The target is the putative S-adenosyl-L-methionine-dependent methyltransferase TehB from Gammaproteobacteria.

Target sequence: MSTIPNDYVNYKSTPIFTPENIPKMFLHLHNTRANVYGKICVLQGQLKFYGFKDQRGDIEQEIIIHAGDTAISPPQYWHKVEFLTADTQFQVRFYAQENSQIVRDNLNERTPQA

Starting minibinder sequence: QKYNYLEEMLRNDPELRKDFVEFLKKQYKKLGGNEKKFKSFVSIFVDEFGGDISSEEFFRFVMKLIR

Predicted starting complex, target first:
């Protein structure tokens, strides 16, 4: 089970996704950005997380994430998700090193001038 | 010109592109048509989809899709 390093901070999050509102591309194989951890937070229902050895699609892990639980997608990790119940809701929270340019850039963009 | 994985996925799959465009239009409307907030929101997908494309480049690509 992957963990997020202690000096990483949440700088951005997706909306809460449901089977009805999620862009279908999230359900296809993809990988996260370099130096960014994705924390998949299941708020309701059950979501299946598929982790792959590489882009060729060889599954190396399958995890059912229950409500209140999370799974970690390390940087550049090939993965996809599958809704297991119609009432499932989840959000991805993105983490990067606290002093990184990624965090600085995103904190500035998150607080636009009023 | 090379496109990153995210751009290639959207360019090569019309159904995924249509679905993504519909999602983005809803989000743009929710944000009151505020381009700064929308650009920040769009950058989520660069983070999730392993882009080595800049957020600015991806935002311009997205704006052509949804205009």
């Amino acid at each position: 089970m992957s963990t997020i390093p202690n000096d990483y901070v949440n700088y951005k999050s997706t909306p809460i996704f449901t089977p009805e509102n999620i862009p279908k591309m999230f359900l296809h194989l993809h990988n996260t950005r370099a130096n960014v951890y994705g924390k998949i937070c299941v708020l309701q229902g059950q979501l299946k997380f598929y982790g792959f050895k590489d882009q060729r699609g060889d599954i190396e892990q399958e995890i059912i994430i229950h409500a209140g639980d999370t799974a970690i997608s390390p940087p550049q990790y090939w993965h996809k998700v599958e809704f297991l119940t119609a009432d499932t809701q989840f959000q991805v929270r993105f983490y990067a090193q606290e002093n990184s340019q990624i965090v600085r850039d995103n904190l500035n963009e998150r607080t636009p001038q009023a | 010109q090379k496109y990153n994985y995210l751009e290639e996925m959207l360019r090569n799959d019309p159904e995924l592109r249509k679905d993504f465009v519909e999602f983005l239009k809803k989000q743009y409307k929710k944000l009151g048509g505020n381009e700064k907030k929308f650009k920040s929101f769009v950058s989520i997908f660069v983070d999730e989809f392993g882009g080595d494309i800049s957020s600015e480049e991806f935002f311009r690509f997205v704006m052509k899709l949804i205009r």

All structures and binding outcomes described here are in silico predictions rather than measurements.

The binder replacement Phe41Lys, in helix 3, is predicted to be damaging. Phenylalanine rests against target Pro15, whereas lysine finds no stable partner, and binder Gly50 loses its backbone hydrogen bond to target Asn31. A charged side chain probably makes a poor cover for the nonpolar proline ring.

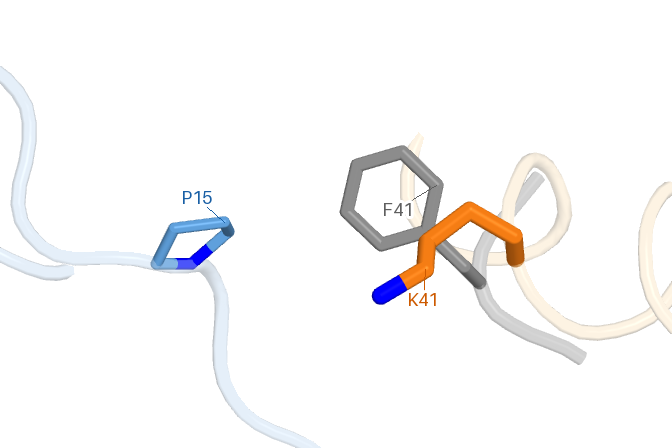
Phe41Lys beside target Pro15, with the old side chain in gray, the new one in orange and the target in blue. Here and below, any dashes link polar atoms that lie close in one sampled model; the discussion ignores those that don't recur across predictions.

Phe23Tyr, in helix 2, is predicted to be tolerated, ranking about level with the starting design. The ring still lies against target Pro23 and now also reaches target Asn21. The hydroxyl appears to fit without adding much, and the starting design remains the current lead.

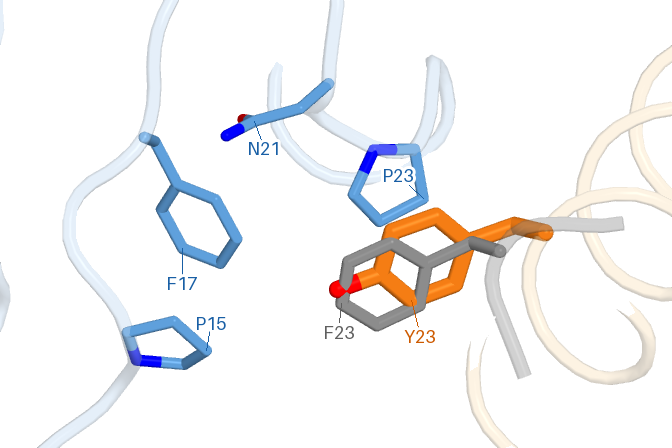
Phe23Tyr with target Pro15, Phe17, Asn21 and Pro23.

The variant Leu6Ala+Leu16Ile+Ser40Gln ranks higher and becomes the current lead. In helix 3, Ser40 only grazes the target, while the longer glutamine hydrogen bonds to the backbone of target Glu109. In helix 2, Ile16 keeps leucine's contact with target His28 but trades target Lys24 for Met25. Binder position 6, in helix 1, stays peripheral. The new hydrogen bond may contribute, but the replacements cannot be credited separately, and all three are carried forward.

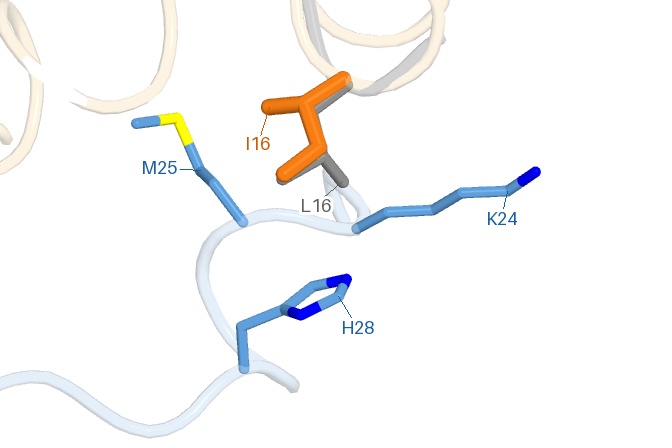
Leu16Ile with target Lys24, Met25 and His28.

Glu48Leu, in helix 3, is computed to be unfavorable. Glutamate lies against target Phe26 and Phe94 while hydrogen bonding to target His30 and His79. Leucine keeps both phenylalanine contacts and adds target Thr14, but cannot bond to the histidines, which suggests that this partly hydrophobic site also needs a polar tip.

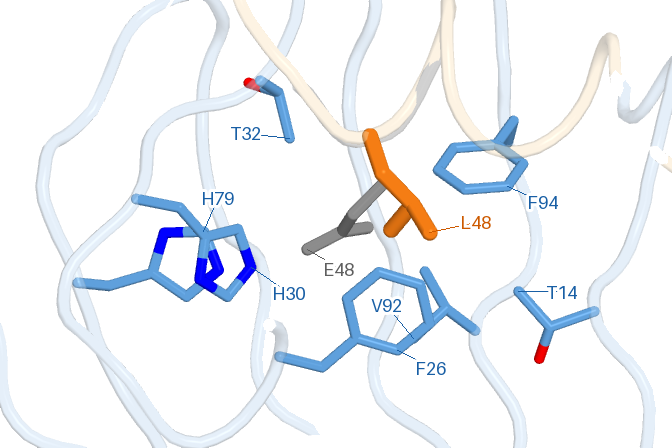
Glu48Leu among target Thr14, Phe26, His30, His79 and Phe94.

Asp19Trp, in helix 2, is predicted to be severely damaging. Aspartate sits against target Lys24 and hydrogen bonds to its backbone. The variant cannot be placed reliably on the target, so its contacts are unknown, although a bulky indole is an unlikely substitute for a small hydrogen bond acceptor.

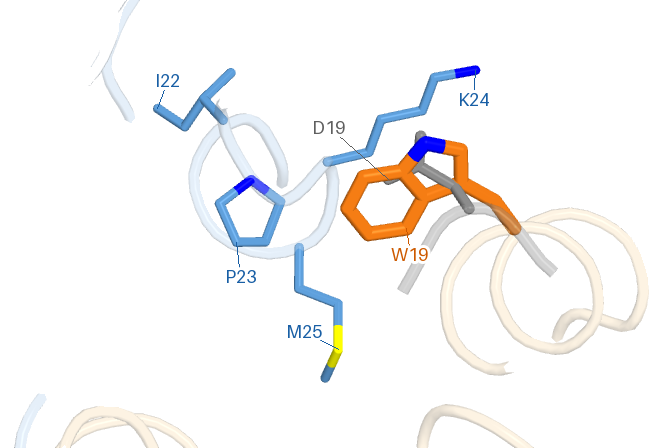
Asp19Trp near target Pro23, Lys24 and Met25.

With Asp47Asn, in helix 3, the binder is predicted to bind more weakly. Asparagine retains the hydrogen bond to target Tyr11 and the contact with target Phe94, and it hydrogen bonds to target Arg33. However, the salt bridges to target Lys12 and Arg33 disappear. Since the two side chains are similar in shape, the missing charge is the likely cause.

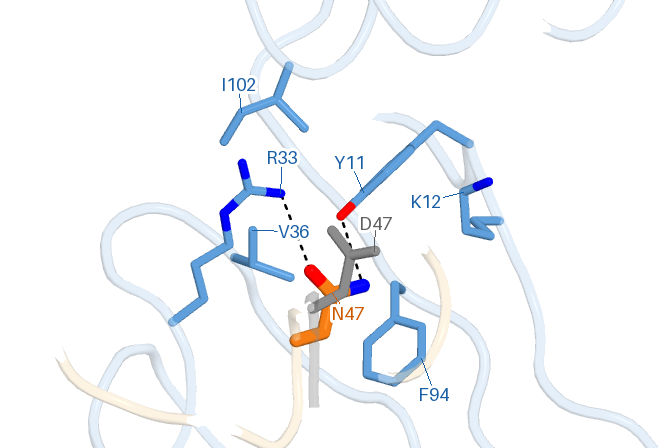
Asp47Asn with target Tyr11, Lys12, Arg33 and Phe94.

Ala6Leu+Gln40Asn+Phe49Ile ranks far lower than the current lead. Binder Phe49, in the loop after helix 3, nestles against target Met25, Phe26 and His30, whereas isoleucine hardly reaches the surface. Binder Leu6 now touches those same residues, and Asn40 preserves the bond to target Glu109. Loss of the aromatic ring is a plausible cause, though it is not isolated here.

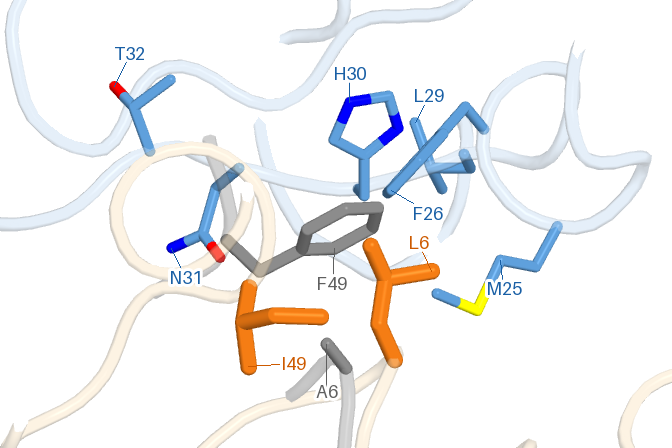
Phe49Ile and Ala6Leu around target Met25, Phe26, His30 and Asn31.

Ile16Leu+Gln40Phe+Glu48Asn is predicted to be harmful. Binder Leu16 regains target Lys24, while Phe40 exchanges the hydrogen bond to target Glu109 for packing against target Lys12 and Arg110. The shorter, neutral Asn48 still bonds to target His30 but no longer to His79. Either missing bond could matter, and their effects cannot be separated.

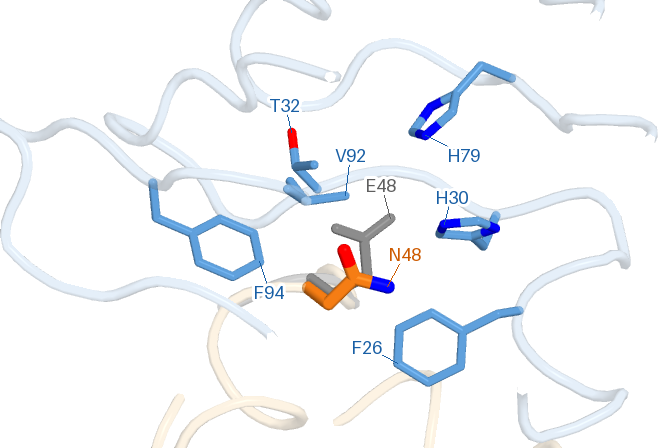
Glu48Asn with target Phe26, His30, His79 and Phe94.

The single loop replacement Phe49Met is computed to be unfavorable. Methionine maintains the contacts with target Met25 and Phe26 but gives up target His30. Hydrophobicity alone therefore seems insufficient, and a broad, flat ring may be better at spanning this patch.

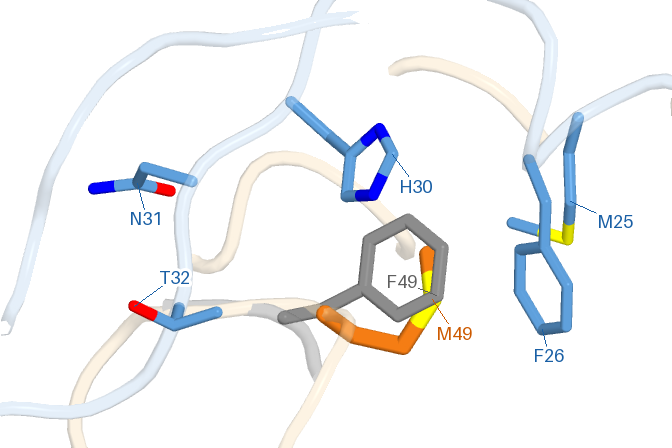
Phe49Met beside target Met25, Phe26 and His30.

Met9Ser+Asp19Glu+Phe49Gln is predicted to be very harmful, and it yields no trustworthy arrangement of the complex. In the current lead, binder Met9 in helix 1 covers target Met25 and His28, and binder Phe49 also touches that methionine. Making both polar may strip this hydrophobic cover, while a longer acid at position 19 may misalign the bond to target Lys24. These explanations remain conjecture.

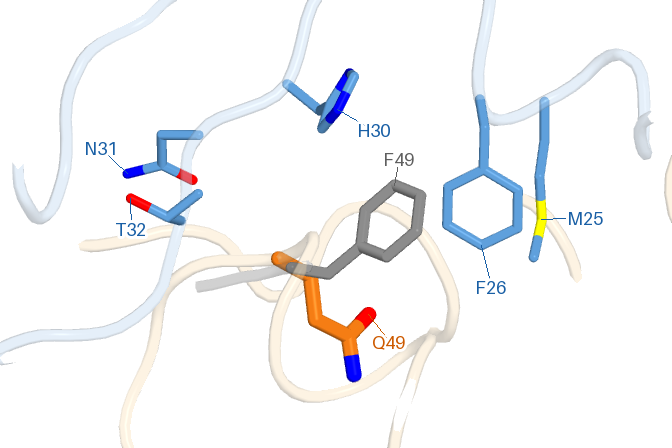
Phe49Gln with target Met25, Phe26 and His30.

The Asp19Arg variant is predicted to bind much more weakly. Arginine still touches target Lys24, but it loses the hydrogen bond to that residue's backbone and brings a positive charge close to the lysine's own. Together with the tryptophan result, this suggests that the site prefers a compact, acidic acceptor.

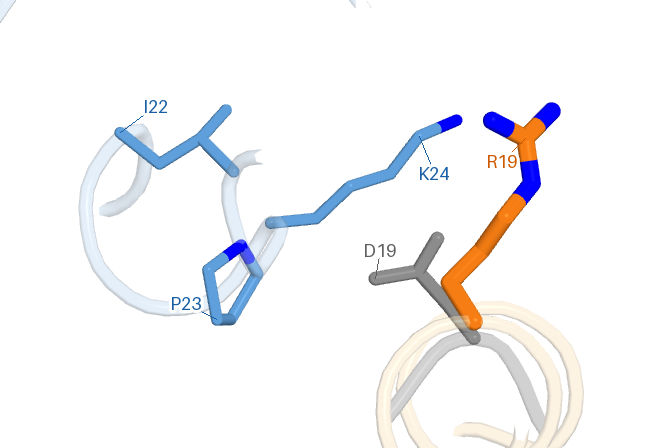
Asp19Arg near target Ile22, Pro23 and Lys24.

Phe20Trp, in helix 2, is computed to be strongly unfavorable. Tryptophan keeps the contact with target Met25 and adds target Pro23, but binder Phe45 loses both of these partners, and binder Ile44 separates from target Phe94. The larger ring appears to gain its contact by displacing helix 3 side chains.

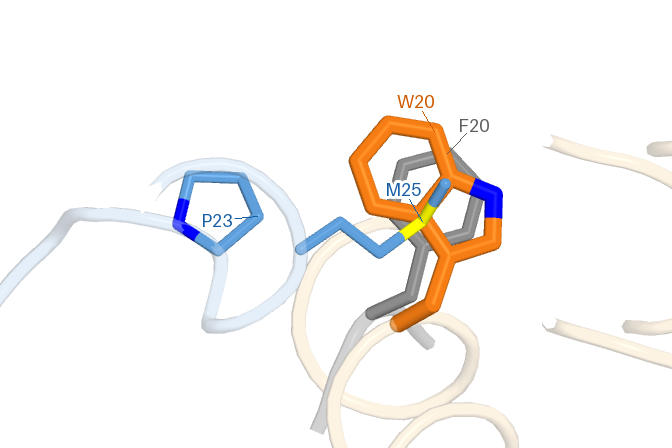
Phe20Trp against target Pro23 and Met25.

Ala6Glu+Leu10His+Phe49Leu ranks much lower. Neither new helix 1 residue engages the target consistently, so the contact between binder Leu10 and target Met25 is gone. Leu49, like methionine before it, reaches target Met25 and Phe26 but not His30, and binder Tyr5 loses target His30 and Trp78. A new salt bridge from binder Asp19 to target Lys24 apparently cannot offset these combined losses.

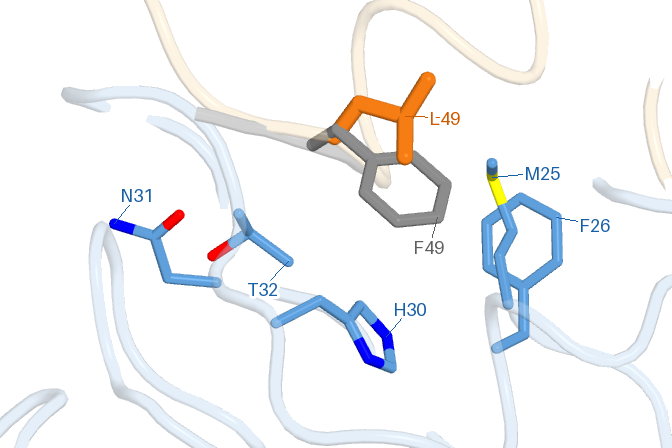
Phe49Leu beside target Met25, Phe26 and His30.

Ala6Ile+Phe23Met+Ile44Gln is predicted to be highly damaging, with a binding geometry too uncertain to interpret. In the current lead, binder Phe23 covers target Asn21 and Pro23, and Ile44 in helix 3 meets target Thr14 and Phe94. Removing the ring or making position 44 polar could disturb this packing, but no single replacement can be blamed.

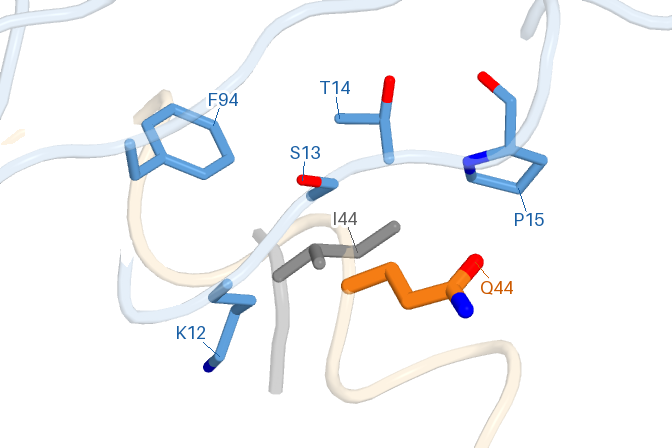
Ile44Gln with target Lys12, Thr14 and Phe94.

Gly50Leu, in the loop, ranks far below the current lead. Glycine forms a backbone-to-backbone hydrogen bond with target Asn31, which leucine merely brushes. Binder Phe45 also loses target Pro23 and Met25. Glycine probably permits a loop conformation or close approach that a large side chain prevents.

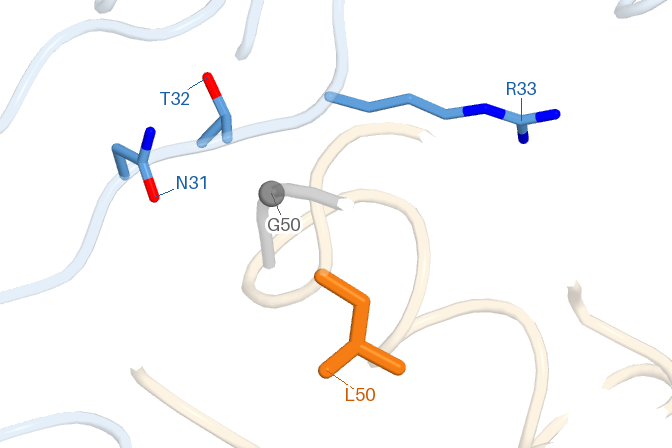
Gly50Leu alongside target Asn31, Thr32 and Arg33.

Phe41Leu is predicted to be highly advantageous and is carried into the current lead. Leucine rests on target Pro15 as phenylalanine does, and the only other change is that binder Ile44 loses target Phe94, so the contacts do not explain the gain. Given the lysine result, the site may prefer a nonpolar side chain, with the smaller leucine fitting more comfortably.

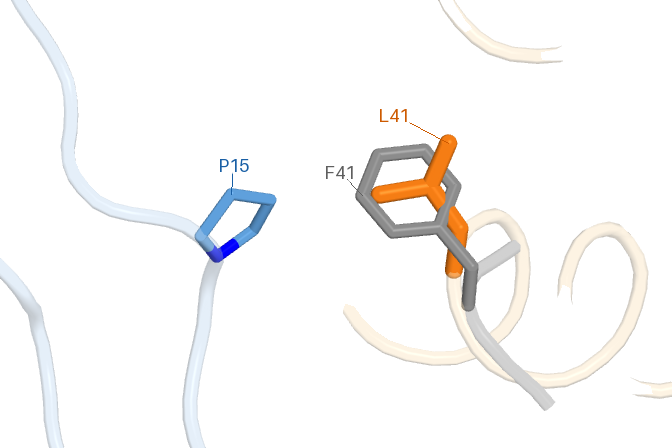
Phe41Leu beside target Pro15.

The best design overall carries Leu6Ala+Leu16Ile+Ser40Gln+Phe41Leu and is predicted, with a confidently modelled interface, to bind much more tightly than the starting design.

Final sequence: QKYNYAEEMLRNDPEIRKDFVEFLKKQYKKLGGNEKKFKQLVSIFVDEFGGDISSEEFFRFVMKLIR

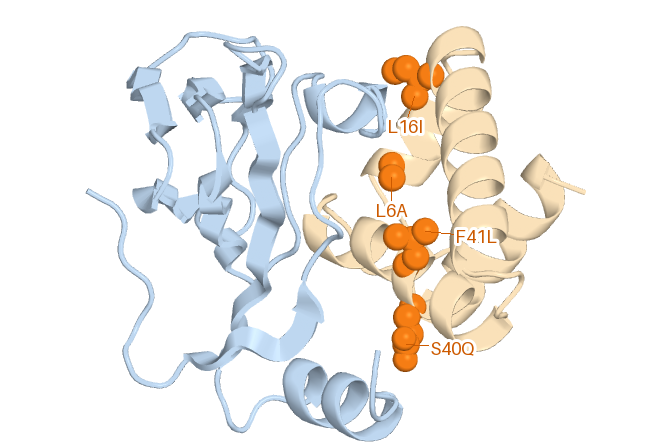
The final complex, with the target in pale blue, the binder in pale orange and the side chains that differ from the start as orange spheres.

Taken together, the predictions favor a binder that covers target Pro23, Met25, Phe26, His28 and His30 with closely fitted hydrophobic side chains, supplied here by Tyr5, Met9, Leu10, Ile16, Phe20, Phe23, Phe45 and Phe49. On the binder, phenylalanine is preferred at positions 20 and 49, while position 23 also accepts tyrosine. Leucine at position 41, facing target Pro15, gives the clearest individual gain, and binder Ile44 adds nonpolar packing nearby.

The favored polar groups are binder Asp19 at the backbone of target Lys24, Asp47 paired with target Lys12 and Arg33, and Glu48 bonded to target His30 and His79. Binder Gly50 pairs with the backbone of target Asn31, and Gln40 may help through target Glu109, although it is never tested alone. The predictions disfavor positive charge at binder positions 19 and 41, neutral replacements at 47 and 48, added bulk at 19, 20 and 50, and loss of the aromatic ring at 49.